# Side-chain swaps in a minibinder against plasmid maintenance system killer

The binder covered a largely helical surface of the bacterial plasmid maintenance system killer protein, where acidic and basic side chains flanked a patch of aromatic and other uncharged residues.

Target sequence: MKIRNVIHKGLRRFIEEDDASGLQSAFVPKLRRIISFLQDMEQEEELRTVPSWKAHQLTGDRKGTWSLFVTKNWRLTFRIDRTEIEIIDLDYEDYH

Starting minibinder, 94 residues: PLSTEELERRVRELFAELRPKLIAAIDRGEEAVGLVLAGVLKFDDPEVKEALAINLHKFVKVASNPKATPEQRAASFQQQNEAVLEFLRERAAQ

Predicted structure:
Amino acid sequence: MKIRNVIHKGLRRFIEEDDASGLQSAFVPKLRRIISFLQDMEQEEELRTVPSWKAHQLTGDRKGTWSLFVTKNWRLTFRIDRTEIEIIDLDYEDYH
Amino acid sequence: PLSTEELERRVRELFAELRPKLIAAIDRGEEAVGLVLAGVLKFDDPEVKEALAINLHKFVKVASNPKATPEQRAASFQQQNEAVLEFLRERAAQ
């Protein structure tokens, strides 16, 4: 899927420029794998293919937002525009 | 923990074992995800399991496409097998 926009500045620089300086180096290989998968993905059901990502949709005020596990402290979150078939508001969030 | 050489050998063996099983399941219209997960769980290393799951899924996706030729299936299988091996080599070089 096309990634329409990226909220986290360090992640945006990584995706757009292949510049990982805004990310913790230990997690760059995992982030690269997840981003590559998102770019190749055709259907949102594919997100459940990799069990370690614990892919799920959030509830309440963030209903319809997907969350993927990166580390115990960090998640990738995004929405999917089902009309354009694009990833929107891709973010890399501190999770506590 | 296994050496990189031993991990590479086991990855090649898993891909060779799973290929006929995955193609048979796909051709029967059965879900291949259980076969992928059963194979992935034979490994203990979380990064290896993740790389296997991603790349075996990419093969299943190509092979499940009704327009895919036998040649495209074979090329995808080789490409995804090599992607996992390349991951192992890159990790070992760090």

All structures and binding effects were computed, and none was measured. In the starting model, binder helix 3 ran from target K30 and R33, past F37 and W53, to D40 and E46, while binder helix 2 met target P51. Each round changed the best design so far, called the incumbent, and was judged against it.

## Round 1: E47K/K61A

In binder helix 3, E47 grazed target R33, while K61 formed a salt bridge with target E46 and a hydrogen bond to the target D40 backbone. Once both swaps were introduced, the predicted interaction weakened. No reliable pose emerged. Losing the lysine's bonds was a plausible cost, but the two swaps could not be separated.

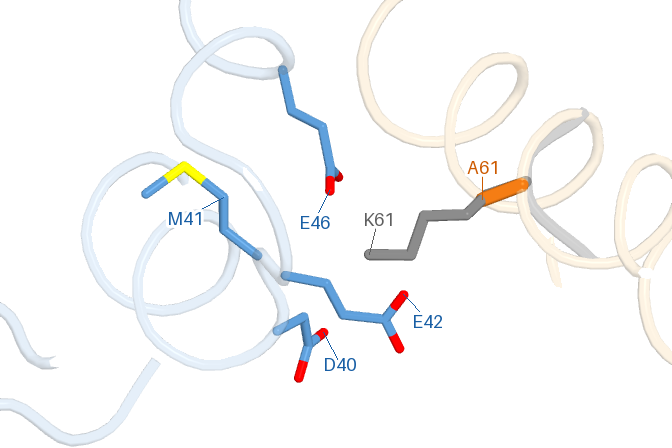
K61A laid onto the earlier pose near target D40, E42 and E46, with the old side chain gray, the new one orange and target residues blue. These views use one predicted model apiece and draw its polar contacts as dashes; the text counts only contacts that most of the models share.

## Round 2: H57T

Binder H57, in helix 3, lay against target F37 and T49 and hydrogen-bonded to target E46. In this model, threonine appeared to leave the design worse at binding. Its placement was uncertain, but the short, branched side chain probably could not span the same partners.

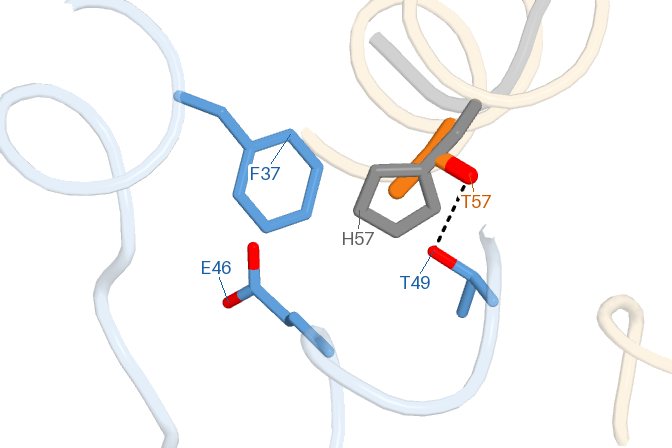
H57T beside target F37, E46 and T49.

## Round 3: K61F

Phenylalanine replaced the binder lysine that bonded to target E46 and the D40 backbone. In the K61F variant, the modelled hold on the target was weaker. The pose was unresolved, though an uncharged ring with no hydrogen-bond donor seemed a poor match for this acidic patch.

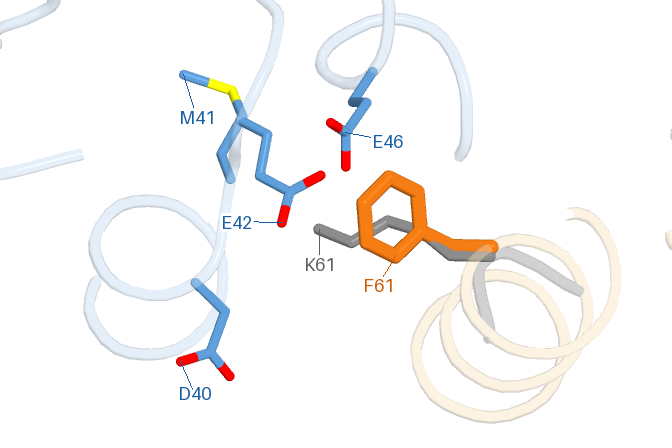
K61F laid onto the earlier pose near target D40, E42 and E46.

## Round 4: I54W

Binder I54, in helix 3, nestled among target R33, F37 and W53. Should the binder carry tryptophan there, the prediction ran, its affinity would fall sharply. No dependable structure resulted; the large indole probably lacked room between the helices.

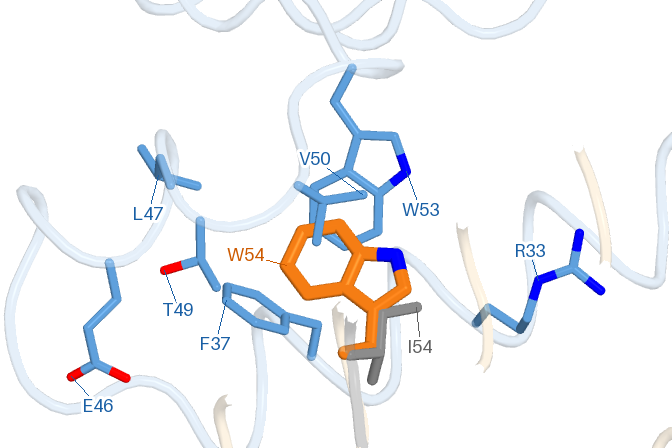
I54W laid onto the earlier pose among target residues including R33, F37 and W53.

## Round 5: K58M

Binder K58, also in helix 3, made a salt bridge with target D40. The note on K58M: seemed to hurt predicted binding. Its contacts could not be assigned, but methionine offered similar length without charge, pointing to the lost bridge. The starting design remained the incumbent.

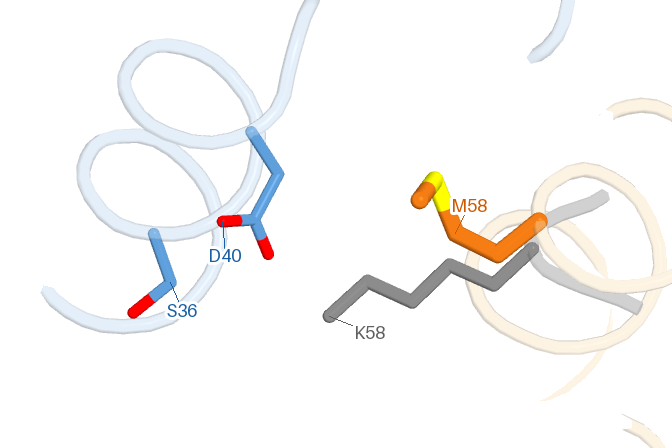
K58M beside target S36 and D40.

## Round 6: K61R

Arginine took the place of binder K61, the partner of target D40 and E46. Once it was introduced, the computed interaction strengthened, and this variant became the incumbent.

R61 kept the backbone hydrogen bond and the salt bridge, and rested against target D40. In binder helix 2, V33 gained contact with target E45 and E46, and V36 with target T49. Binder L37, E50 and I54 lost contact with target P51, K30 and W53, respectively. The gain may have come from this reseating of the binder more than from arginine's own bonds.

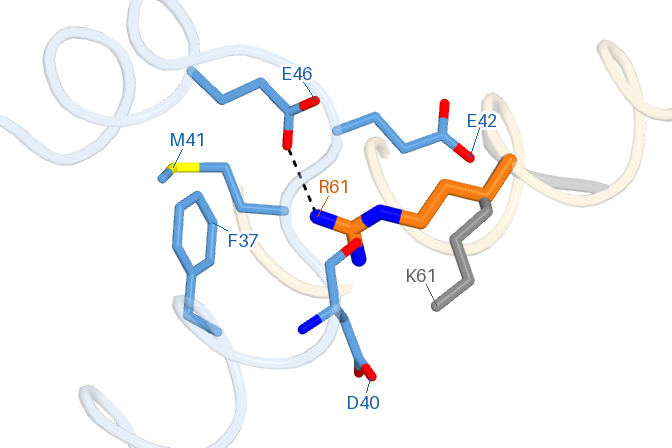
K61R near target D40, E42 and E46, with the old binder laid onto the new pose.

## Round 7: V33T

Binder V33 now sat against target E45, E46 and T49. In the model, threonine appeared to make the design far worse at binding, and no pose could be trusted. Because threonine nearly matched valine in shape, the likely cost was burying a hydroxyl in place of a methyl.

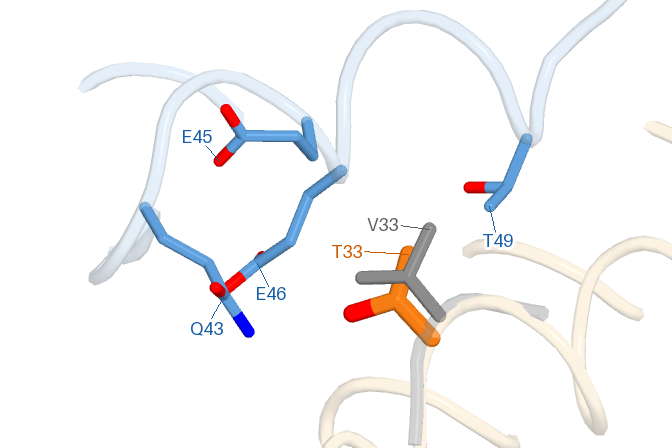
V33T laid onto the earlier pose near target E45, E46 and T49.

## Round 8: V33N

Asparagine replaced the same binder valine beside target E45, E46 and T49. In this variant, the predicted hold was far weaker. N33 found no stable partner. Binder V36 and L37 left target T49, and binder V40 left target P51, although helix 3 gained contacts with target F37, E46 and W53. The polar amide seemed to loosen helix 2 from the surface.

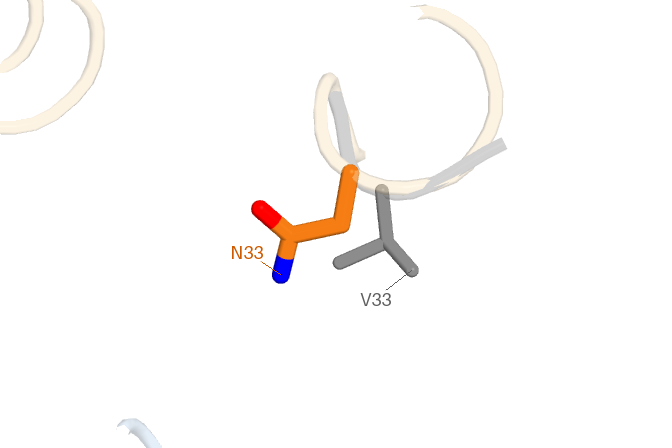
V33N with the old binder laid onto the new pose and no target residue close enough to draw.

## Round 9: V33D

This swap put aspartate where binder V33 met target E45, E46 and T49. With V33D in the binder, affinity was expected to fall steeply. The model settled on no clear arrangement, but a carboxylate beside two glutamates would probably be repelled and costly to strip of water.

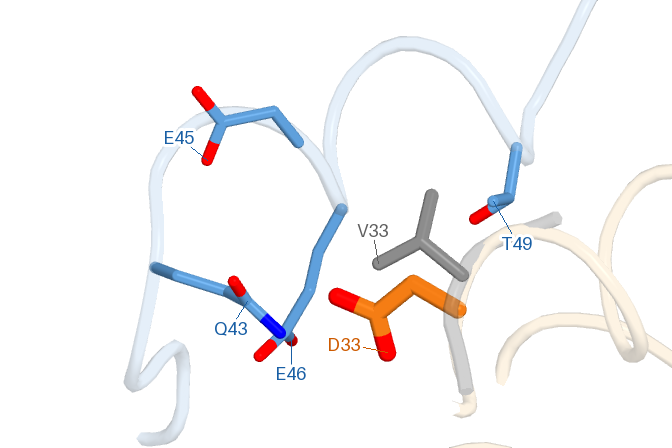
V33D laid onto the earlier pose near target E45, E46 and T49.

## Round 10: E50R

Binder E50, in helix 3, formed a salt bridge with target R33, touched target V50 and W53, and hydrogen-bonded to that tryptophan. The comment on E50R: seemed to hurt modelled binding badly. The geometry was uncertain, though reversing the charge presumably turned attraction to target R33 into repulsion.

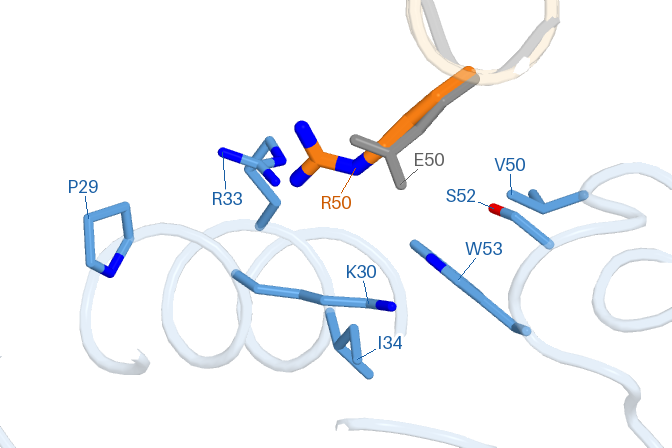
E50R laid onto the earlier pose near target K30, R33, V50 and W53.

## Round 11: V33H

Histidine was tried in place of binder V33, against target E45, E46 and T49. Once it was introduced, the predicted interaction weakened greatly. No credible pose was found; the ring may have been both too polar and too bulky.

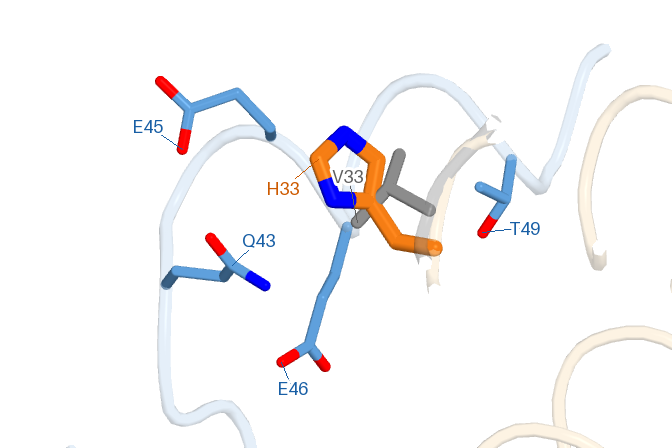
V33H laid onto the earlier pose near target E45, E46 and T49.

## Round 12: P46K/R61K

Binder P46, early in helix 3, brushed target S52, while binder R61 bonded to target E46 and the D40 backbone. In this model, the pair appeared to leave the design far worse at binding. Without a reliable structure, contacts could not explain the loss or divide it between the swaps.

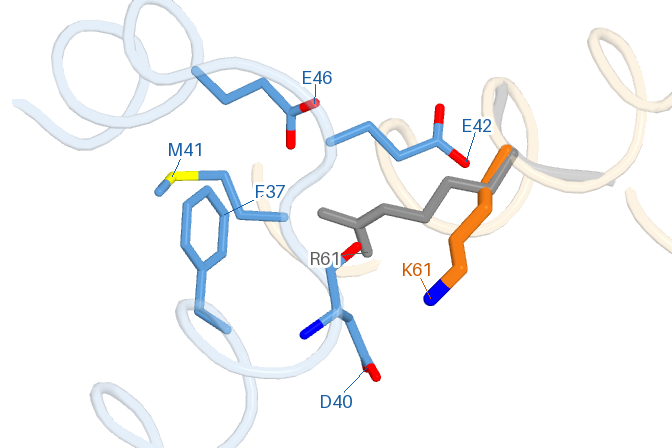
R61K laid onto the earlier pose near target D40, E42 and E46.

## Round 13: L41H/I54Y

Binder L41, in helix 2, lightly contacted target P51, and binder I54 only skimmed target F37. In the double variant, the computed hold was far weaker, with no well-defined pose. Crowding by tyrosine would fit the I54W result, but L41H could also have contributed. The K61R design stayed the incumbent.

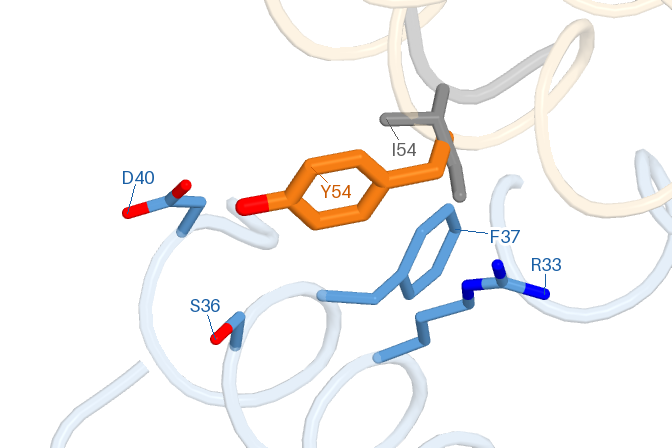
I54Y beside target R33, S36, F37 and D40.

## Round 14: E31S

Binder E31, in the loop before helix 2, leaned on target Q43. With serine there, affinity was predicted to rise, and E31S was carried forward alongside K61R.

S31 made only glancing contact with target E45. Binder L37 and I54 regained target P51 and W53, respectively, and binder H57 met target D40, while hydrogen bonds to target T49 and the D40 backbone were lost. Removing a negative charge near target E45 plausibly eased repulsion.

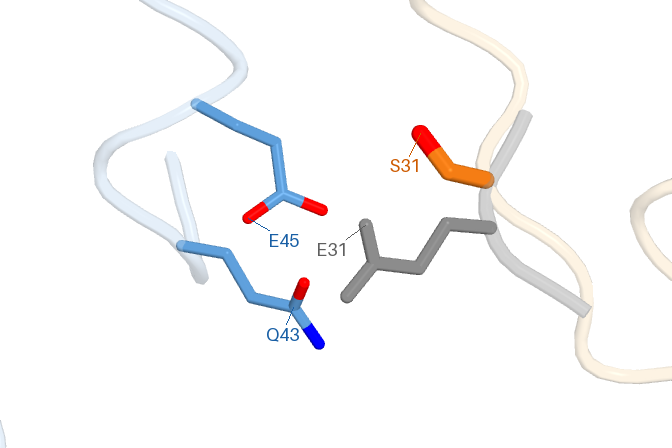
E31S beside target Q43 and E45.

## Round 15: H57Y

Binder H57 now touched target F37, D40, M41 and E46, hydrogen-bonding to the last. The note on H57Y: seemed to hurt predicted binding. Y57 lay against target E46 and T49 without that bond. Binder V33 also lost target E46, and binder R61 lost its salt bridge to target E42. As with threonine, the swap apparently missed histidine's combination of fit and hydrogen bonding.

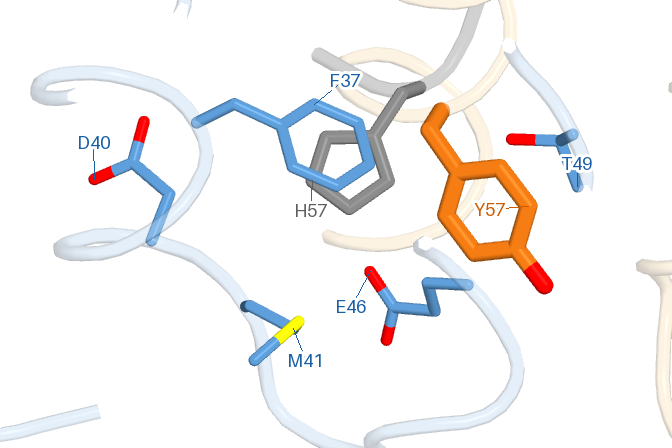
H57Y among target F37, D40, M41, E46 and T49.

## Round 16: K49Q/R61K

Binder K49, in helix 3, had no lasting target partner, while R61 touched target D40 and formed salt bridges with target E42 and E46. Once both swaps were introduced, the modelled interaction strengthened greatly, giving a new incumbent.

Q49 just reached target P51, K61 kept both bridges, and binder V33 gained contact with target R48. These modest changes did not explain so large a gain, and this round alone could credit neither swap.

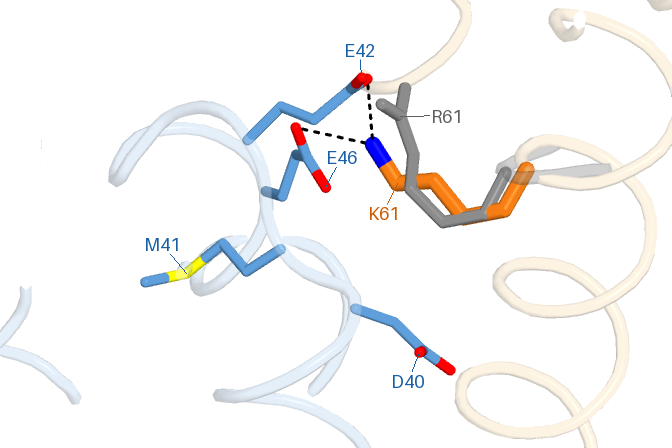
R61K beside target D40, M41, E42 and E46.

## Round 17: K61R

With binder S31 and Q49 in place, arginine again replaced K61, which touched target D40 and paired with target E42 and E46. In this model, the swap appeared to leave the design worse at binding, so lysine stayed.

R61 bonded to target E46 and the D40 backbone but lacked the bridge to target E42. Binder S31 lost a hydrogen bond to target E45, and binder V33 lost target R48. Since the same swap had helped in round 6, the preferred basic residue apparently depended on the rest of the binder.

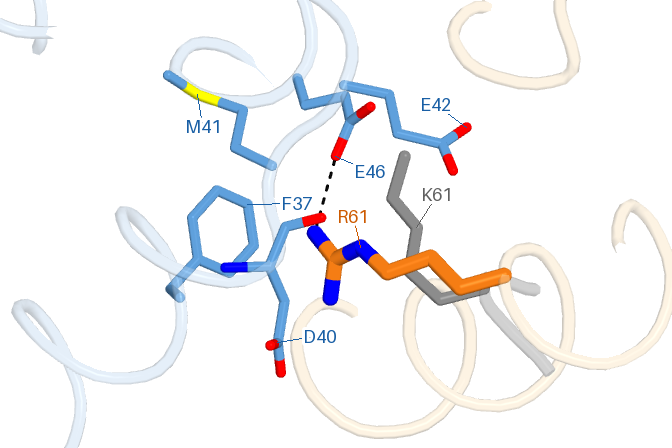
K61R beside target F37, D40, E42 and E46.

## Round 18: V33F

Binder V33 was tucked among target E45, E46, R48 and T49. In the V33F variant, the predicted hold was weaker. F33 retained only target E46, and binder S31, L37 and H57 lost contacts with target E45, T49 and D40, respectively. Nonpolar character alone seemed insufficient, with the larger ring probably displacing its neighbors.

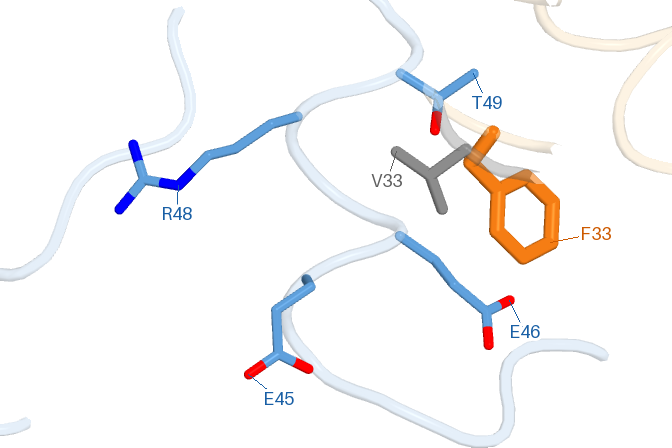
V33F among target E45, E46, R48 and T49.

## The final design and what the target wants

The best design came from round 16 and ranked far above the start in predicted binding. It carried E31S/K49Q, with position 61 back at lysine, and its interface was modelled with confidence.

Final sequence: PLSTEELERRVRELFAELRPKLIAAIDRGESAVGLVLAGVLKFDDPEVQEALAINLHKFVKVASNPKATPEQRAASFQQQNEAVLEFLRERAAQ

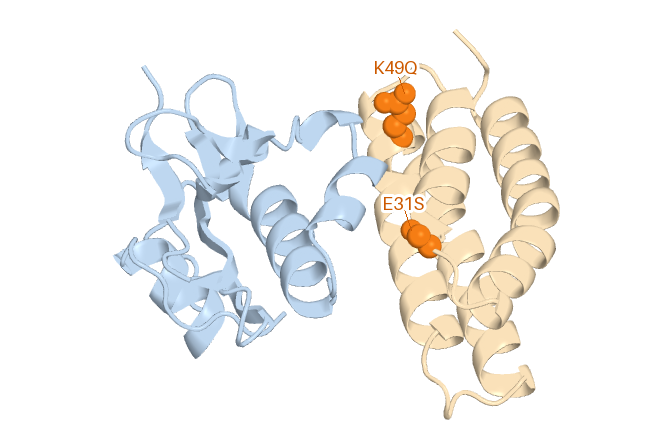
The final complex, with the target pale blue, the binder pale orange and side chains that differ from the start as orange spheres.

Along binder helix 3, the predictions favored matched charges: glutamate at 50 facing target R33, and a basic residue at 61 facing target E46. In the final background that meant lysine, which also reached target E42. Lysine at 58 also outperformed methionine, although its bridge was absent from the final interface. Between the charged ends, they favored isoleucine at 54 against target R33 and W53, and histidine at 57 touching target F37 and bonding to target E46.

On binder helix 2, they favored compact, nonpolar valine at 33, with V36, L37 and V40 covering target T49 and P51. Serine was preferred to glutamate at binder position 31, while glutamine at 49 belonged to the best design without a clear structural explanation. The changes to avoid in the binder, by these predictions, were polar or bulky residues at 33, large aromatics at 54, threonine or tyrosine at 57, charge reversal at 50 and loss of charge at 58 or 61.